The target is the Ata19 protein from Actinomycetes.

Target sequence: MTATDDTRRDHVIELVKKALADRPHIADPDSLTADTPLGAAGVDSLDLIVIFSYFEKHWAIPFDDDVLDPGLFDTFGSLAATLLAQADAHGRELV

Starting binder: MRDRARRLNSWEELLLLLIKKISSIMEKNGDDDNDDIRKYLKDRIDDIDTLDFFITRLKRFKRRAPDEDDRDKIKKVLDILEAIKAR

Here is the predicted structure of the unmutated complex.
Amino acid sequence: MTATDDTRRDHVIELVKKALADRPHIADPDSLTADTPLGAAGVDSLDLIVIFSYFEKHWAIPFDDDVLDPGLFDTFGSLAATLLAQADAHGRELV
Amino acid sequence: MRDRARRLNSWEELLLLLIKKISSIMEKNGDDDNDDIRKYLKDRIDDIDTLDFFITRLKRFKRRAPDEDDRDKIKKVLDILEAIKAR
């Protein structure tokens, strides 16, 4: 069990919720968990672009155009894990 | 011809999915209904930094898009985004 990884992933999930804040087509943020499918929450491809824009700015890193695979983003947890891997690859401390 | 000379990157894959969504909106309301596309974009893009980010990525993708139909749809989306940006 890696409690530190779960804490970091949960932090990234909260940042994803911030990136999606106040969008009426997205499910209530308080109802979203790591296991929630992105589609069930109302997240589509434009919403993913919005999320990536947020994190590129928030972490001040350039996401590699080749590393993100939309098929890896089944749930909020898997999206967060992918984003976390990008932050780690660029040596960024999560804030 | 659906065989492309180069692989799409992650952003291009997301943008292609977006183009398919836009095509779906266009089919529901006919060829001339830009209002539904504009609403879809405005509901999801609500700050200038995200708008600029999206415009930049779409312009890059338009130059590299493999299909003239896709390029035409991207141009329509860009025109709408630029109009939103201009207020």

All structures and outcomes here are computed predictions, and none has been tested by experiment.

## Step 1: Trp11 and Arg44

With methionine in place of Trp11 and glutamine in place of Arg44, the binder comes out behind the starting design, the first baseline. Trp11 rests on the target's Ile49 and Phe52, while Arg44 forms salt bridges with the target's Asp44 and Asp47. Neutral glutamine cannot keep those bridges, but the variant has no reliable predicted placement, so the cause is uncertain.

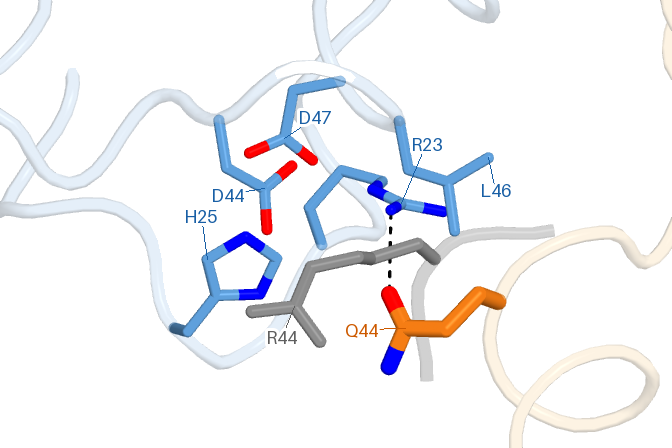
Glutamine in place of Arg44, with the old side chain gray, the new one orange, and target Arg23, His25, Asp44, Leu46 and Asp47 blue. Each close-up shows one of several predicted models, with close polar atoms joined by dashes; only those that persist from model to model count as bonds in the text.

## Step 2: Asp43

Alanine in place of the binder's Asp43 leaves computed binding about level and is not kept. Both side chains only graze the target loop around Arg23, which suggests that this helix 2 position contributes little.

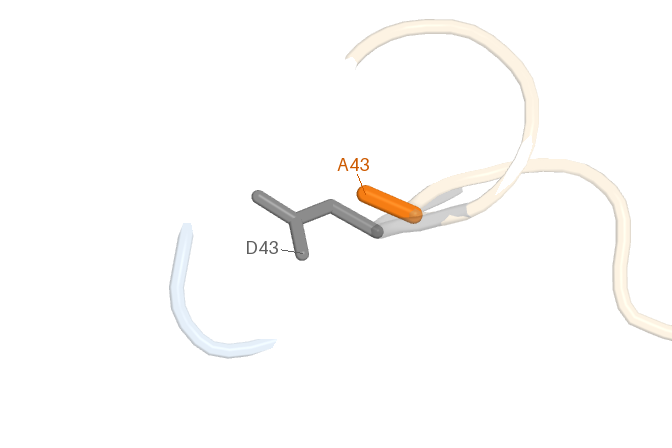
Alanine in place of Asp43, with no target residue near enough to draw.

## Step 3: Tyr40, Asp49 and Phe53

The binder takes phenylalanine in place of Tyr40, alanine in place of Asp49 and proline in place of Phe53, and computed binding goes down. The original residues respectively hydrogen-bond to target Asp44, pair with target Lys57 and lean on target Ser53. The variant's placement is uncertain. Losing a hydroxyl and a charge could hurt, as could proline distorting helix 3.

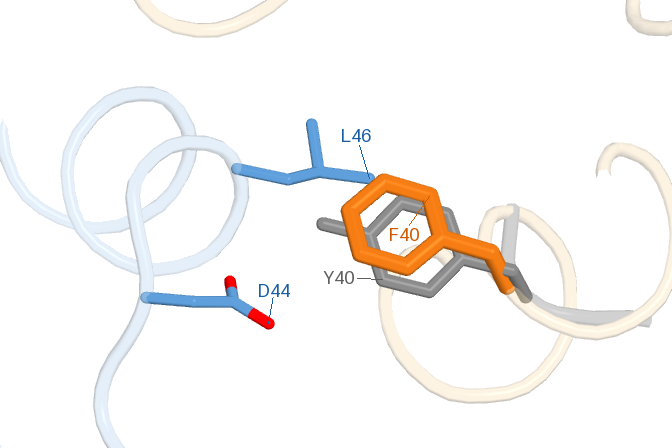
Phenylalanine in place of Tyr40, beside target Asp44 and Leu46.

## Step 4: Leu18 and Arg44

Glutamine in place of Leu18 and phenylalanine in place of Arg44 put the binder behind in the prediction. Gln18 still touches target Leu46 and adds a hydrogen bond to target Ser45. Phe44 lies against the target's Leu46, Ile49 and Val50, but arginine's salt bridges and hydrogen bonds vanish and the binder shifts. The new packing apparently does not compensate.

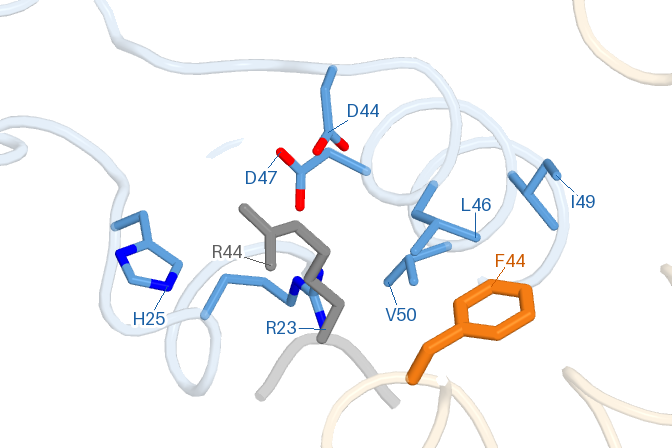
Phenylalanine in place of Arg44, near target Asp44, Leu46, Asp47, Ile49 and Val50.

## Step 5: Ser10, Leu14 and Arg44

Computed binding holds roughly steady with alanine in place of Ser10, isoleucine in place of Leu14 and glutamate in place of Arg44, so the baseline stands. The binder's Ala10 and Ile14 both reach target Phe73. Glu44 pairs with target Arg23 but sits near the like charge of target Asp47. Gains on helix 1 may be offsetting a loss on helix 2.

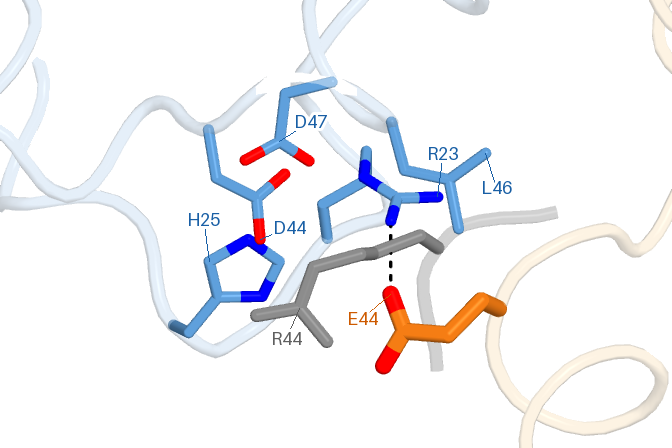
Glutamate in place of Arg44, near target Arg23, Asp44 and Asp47.

## Step 6: Glu13, Leu15 and Leu18

Binder helix 1 receives glutamine in place of Glu13, glutamate in place of Leu15 and arginine in place of Leu18. Computed binding drops sharply, and no dependable complex emerges. Gln13 should ease repulsion from target Asp69, but the leucines cover the target's Ile49 and Leu46, a greasy surface that probably tolerates charges poorly.

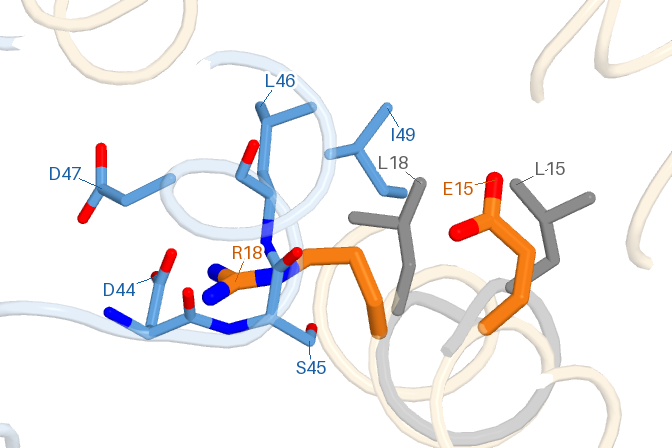
Arginine in place of Leu18 and glutamate in place of Leu15, overlaid on the baseline pose near target Leu46 and Ile49.

## Step 7: Asn9, Leu41 and Arg44

A binder with glutamate in place of Asn9, alanine in place of Leu41 and lysine in place of Arg44 comes out far behind in the prediction. It cannot be placed reliably, so explanations are tentative. Glu9 may repel target Asp65, asparagine's hydrogen-bond partner, and lysine may not reproduce arginine's polar network. Leu41 hardly meets the target but could support the binder's fold.

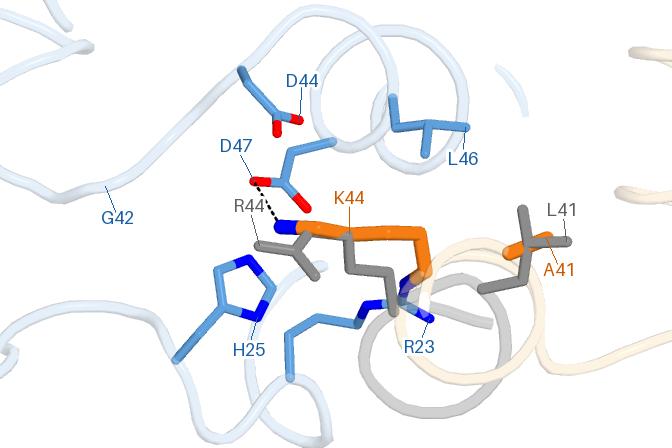
Lysine in place of Arg44 and alanine in place of Leu41, near target Asp44, Leu46 and Asp47.

## Step 8: Leu14 and Thr56

With isoleucine in place of Leu14 and arginine in place of Thr56, computed binding goes up, and this binder becomes the baseline. Ile14 stays on target Leu48 and trades the target's Ile49, Phe52 and Pro70 for Ser45 and Phe73. Thr56 has no steady partner, whereas Arg56 forms a salt bridge with target Glu56. Either substitution could account for the gain.

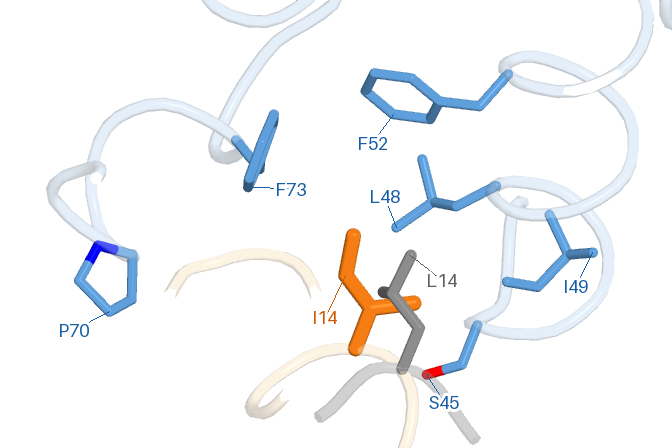
Isoleucine in place of Leu14, among target Ser45, Leu48, Phe52 and Phe73.

## Step 9: Leu18, Phe53 and Arg60

Arginine in place of Leu18, tyrosine in place of Phe53 and lysine in place of Arg60 send computed binding far down. The binder's Tyr53 keeps the same neighbours, but Lys60 loses the salt bridge to target Asp65. Arg18 gains one with target Asp44, yet brings a charge beside target Leu46, which may cost more than the bridge returns.

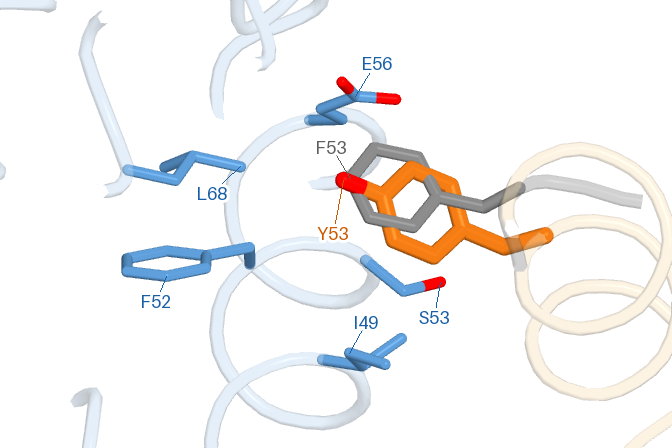
Tyrosine in place of Phe53, against target Ile49, Phe52, Ser53 and Glu56.

## Step 10: Asp46

Lysine in place of Asp46, in the binder loop before helix 3, comes out ahead in the prediction and joins the baseline. Aspartate forms a salt bridge with target Arg23. Lysine instead lies along that arginine and hydrogen-bonds to the backbone of target Asp22. Its reach seems to suit this spot better than the obvious charge pair.

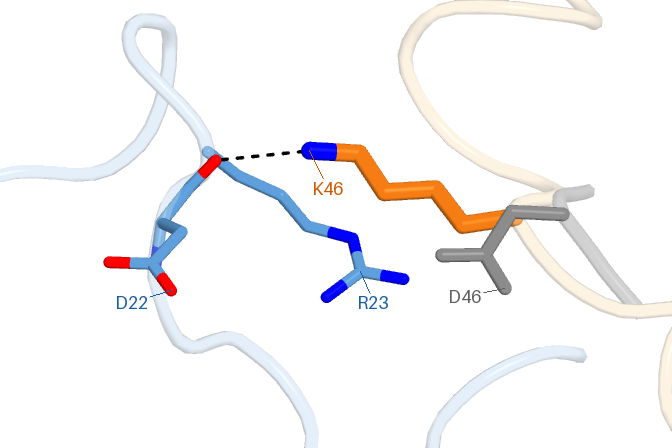
Lysine in place of Asp46, beside target Asp22 and Arg23.

## Step 11: Ile14 and Arg64

The prediction is essentially unchanged by methionine in place of Ile14 and lysine in place of Arg64, and neither is kept. The binder's Met14 adds contact with target Ile49 and Pro70, while Lys64 gives up a salt bridge to target Asp65. The effects may cancel, or both may be small.

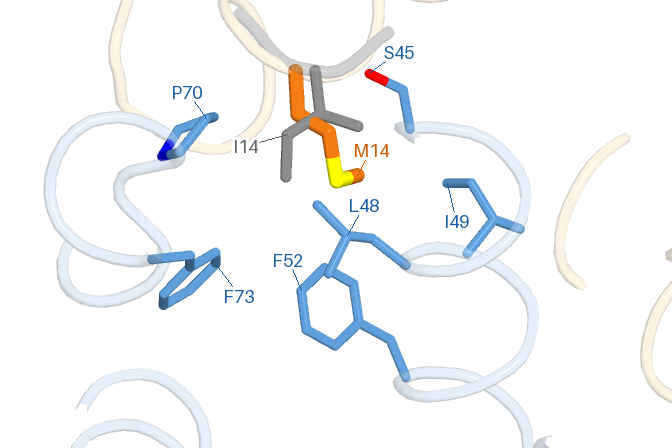
Methionine in place of Ile14, among target Ser45, Leu48, Ile49 and Pro70.

## Step 12: Ser10, Trp11 and Phe54

Alanine in place of Ser10, methionine in place of Trp11 and leucine in place of Phe54 raise computed binding, and all enter the baseline. The binder's Ala10 stays on target Leu68 without serine's hydrogen bonds. Met11 keeps most of tryptophan's partners, and Leu54 holds target Ile49 but leaves target Leu46. Binder Ile14 now also reaches the target's Ile49 and Phe52, so smaller side chains may let helix 1 settle better.

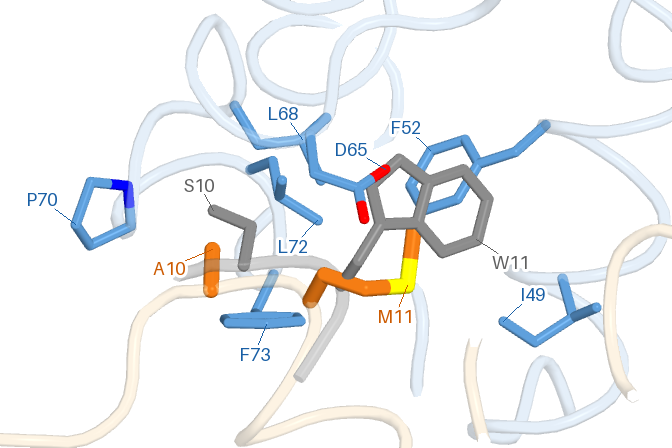
Methionine in place of Trp11 and alanine in place of Ser10, near target Ile49, Phe52 and Leu68.

## Step 13: Met1 and Ser24

With serine in place of Met1 and alanine in place of Ser24, the binder moves ahead in the prediction and becomes the baseline. Neither position steadily touches the target before or after. Binder Ala10 gains target Pro70, but the contacts do not clearly explain the result. Alanine may stabilize helix 1.

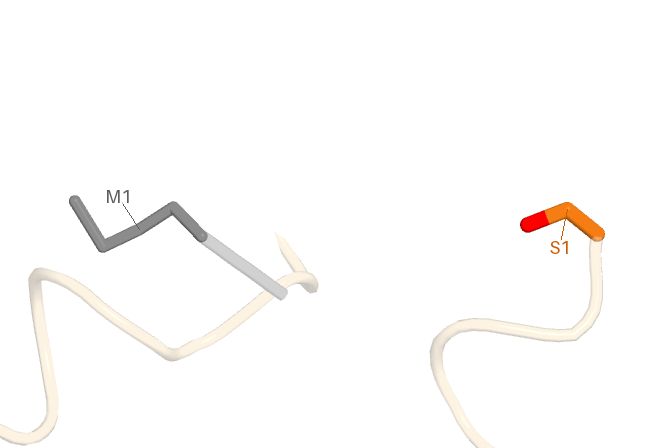
Serine in place of Met1, with the old binder overlaid on the new pose and no target residue near enough to draw.

## Step 14: Leu17 and Arg57

Computed binding falls with tyrosine in place of Leu17 and lysine in place of Arg57. Binder position 17 only brushes target Ser45 either way, and Lys57 keeps arginine's links to the target's Phe63 backbone and Asp65. The cost may be indirect: binder Met11 loses target Ile49, and binder Arg44 loses its bridge to target Asp47.

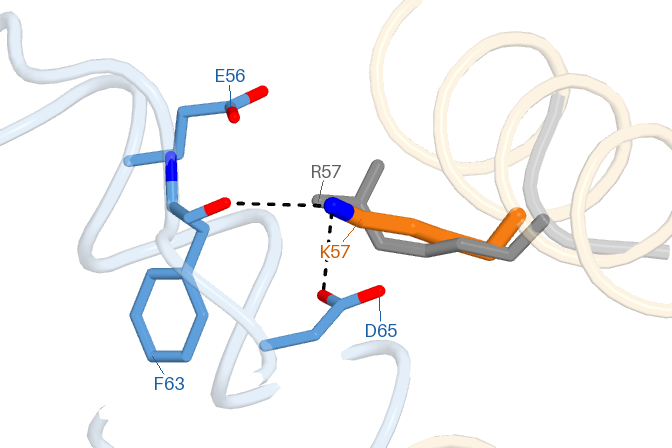
Lysine in place of Arg57, near target Glu56, Phe63 and Asp65.

## Step 15: Leu18

On its own, glutamine in place of Leu18 leaves the binder far behind in the prediction. Gln18 still touches target Leu46 and hydrogen-bonds to its backbone and to target Ser45. However, the binder's Tyr40 and Arg44 lose hydrogen bonds to the target's Asp44 and His25, respectively. New polar contacts seem a poor exchange for leucine's nonpolar cover.

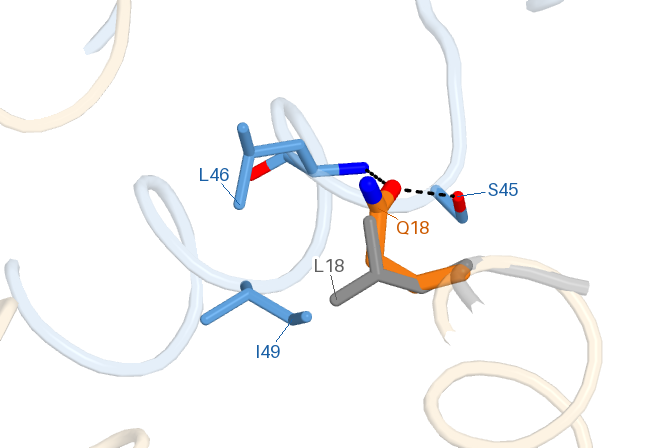
Glutamine in place of Leu18, beside target Ser45, Leu46 and Ile49.

## Step 16: Leu41 and Thr50

Valine in place of Leu41 and leucine in place of Thr50 lower computed binding. Binder position 41 remains peripheral. Thr50 both touches target Val50 and hydrogen-bonds to target Ser53, while leucine keeps only the Val50 contact. A small hydroxyl-bearing side chain probably fits this mixed surface better, though Val41 may share the blame.

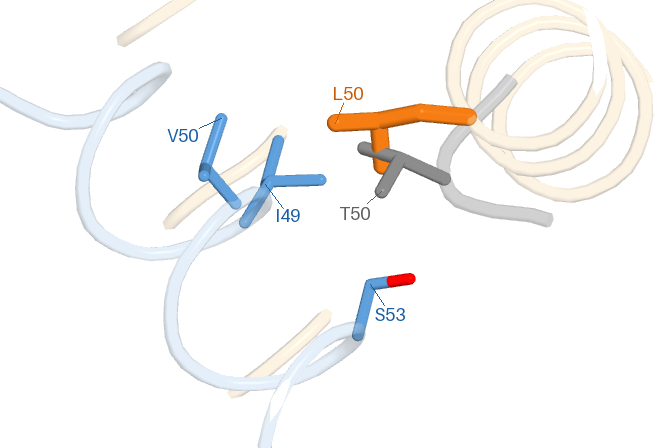
Leucine in place of Thr50, near target Ile49, Val50 and Ser53.

## Step 17: Phe53 and Arg57

Given leucine in place of both Phe53 and Arg57, the binder comes out behind in the prediction. Leu53 no longer reaches the target's Ile49 or Glu56. Leu57 touches target Asp64 but cannot bond to the target's Phe63 backbone or Asp65. Binder Met11 also loses much of its packing, and any of these losses could matter.

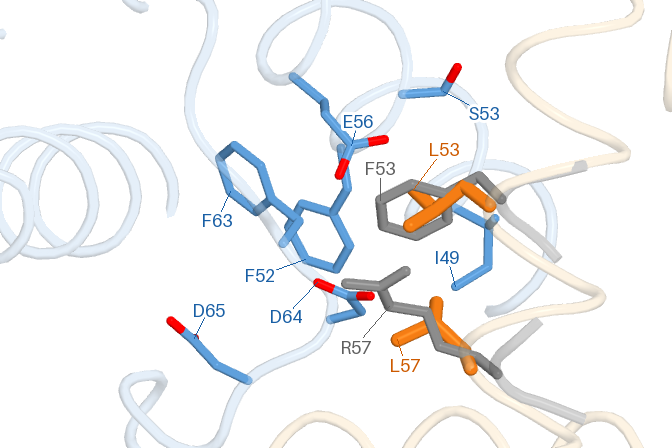
Leucine in place of Phe53 and Arg57, near target Phe52, Glu56, Phe63 and Asp65.

## What the predictions favor

The best design is the baseline from step 13, which carries the substitutions of steps 8, 10, 12 and 13 and comes out far ahead of the start in the prediction.

Final binder: SRDRARRLNAMEEILLLLIKKISAIMEKNGDDDNDDIRKYLKDRIKDIDTLDFLIRRLKRFKRRAPDEDDRDKIKKVLDILEAIKAR

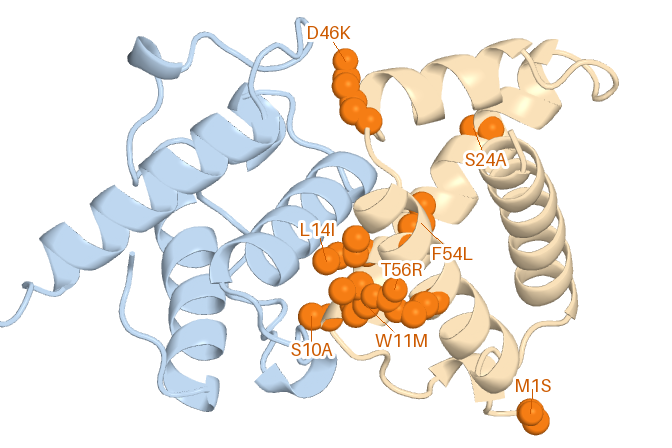
The final complex, with the target pale blue, the binder pale orange and side chains that differ from the start as orange spheres.

The predictions favor nonpolar cover over the target's Leu46, Leu48, Ile49, Phe52, Leu68 and Phe73. The binder supplies it with a small Ala10, medium-sized Met11, Ile14, Leu18, Ile45 and Leu54, and an aromatic Phe53. The evidence is clearest for leucine at position 18.

Around that patch, they favor matched polar partners. The binder's Tyr40 and Arg44 meet target Asp44, with Arg44 also reaching target Asp47. Binder Asp49 pairs with target Lys57, and binder Thr50 bonds to target Ser53. Arginines at binder positions 56, 57 and 60 face the target's Glu56 and Asp65, and lysine is preferred to aspartate at binder position 46.

They disfavor polar or charged side chains at binder position 18, even ones that add bonds. Less certainly, since these substitutions come in groups, they argue against a charge at 15, leucine at 50, proline or leucine at 53, and replacing the arginines at 44, 57 or 60, even with lysine.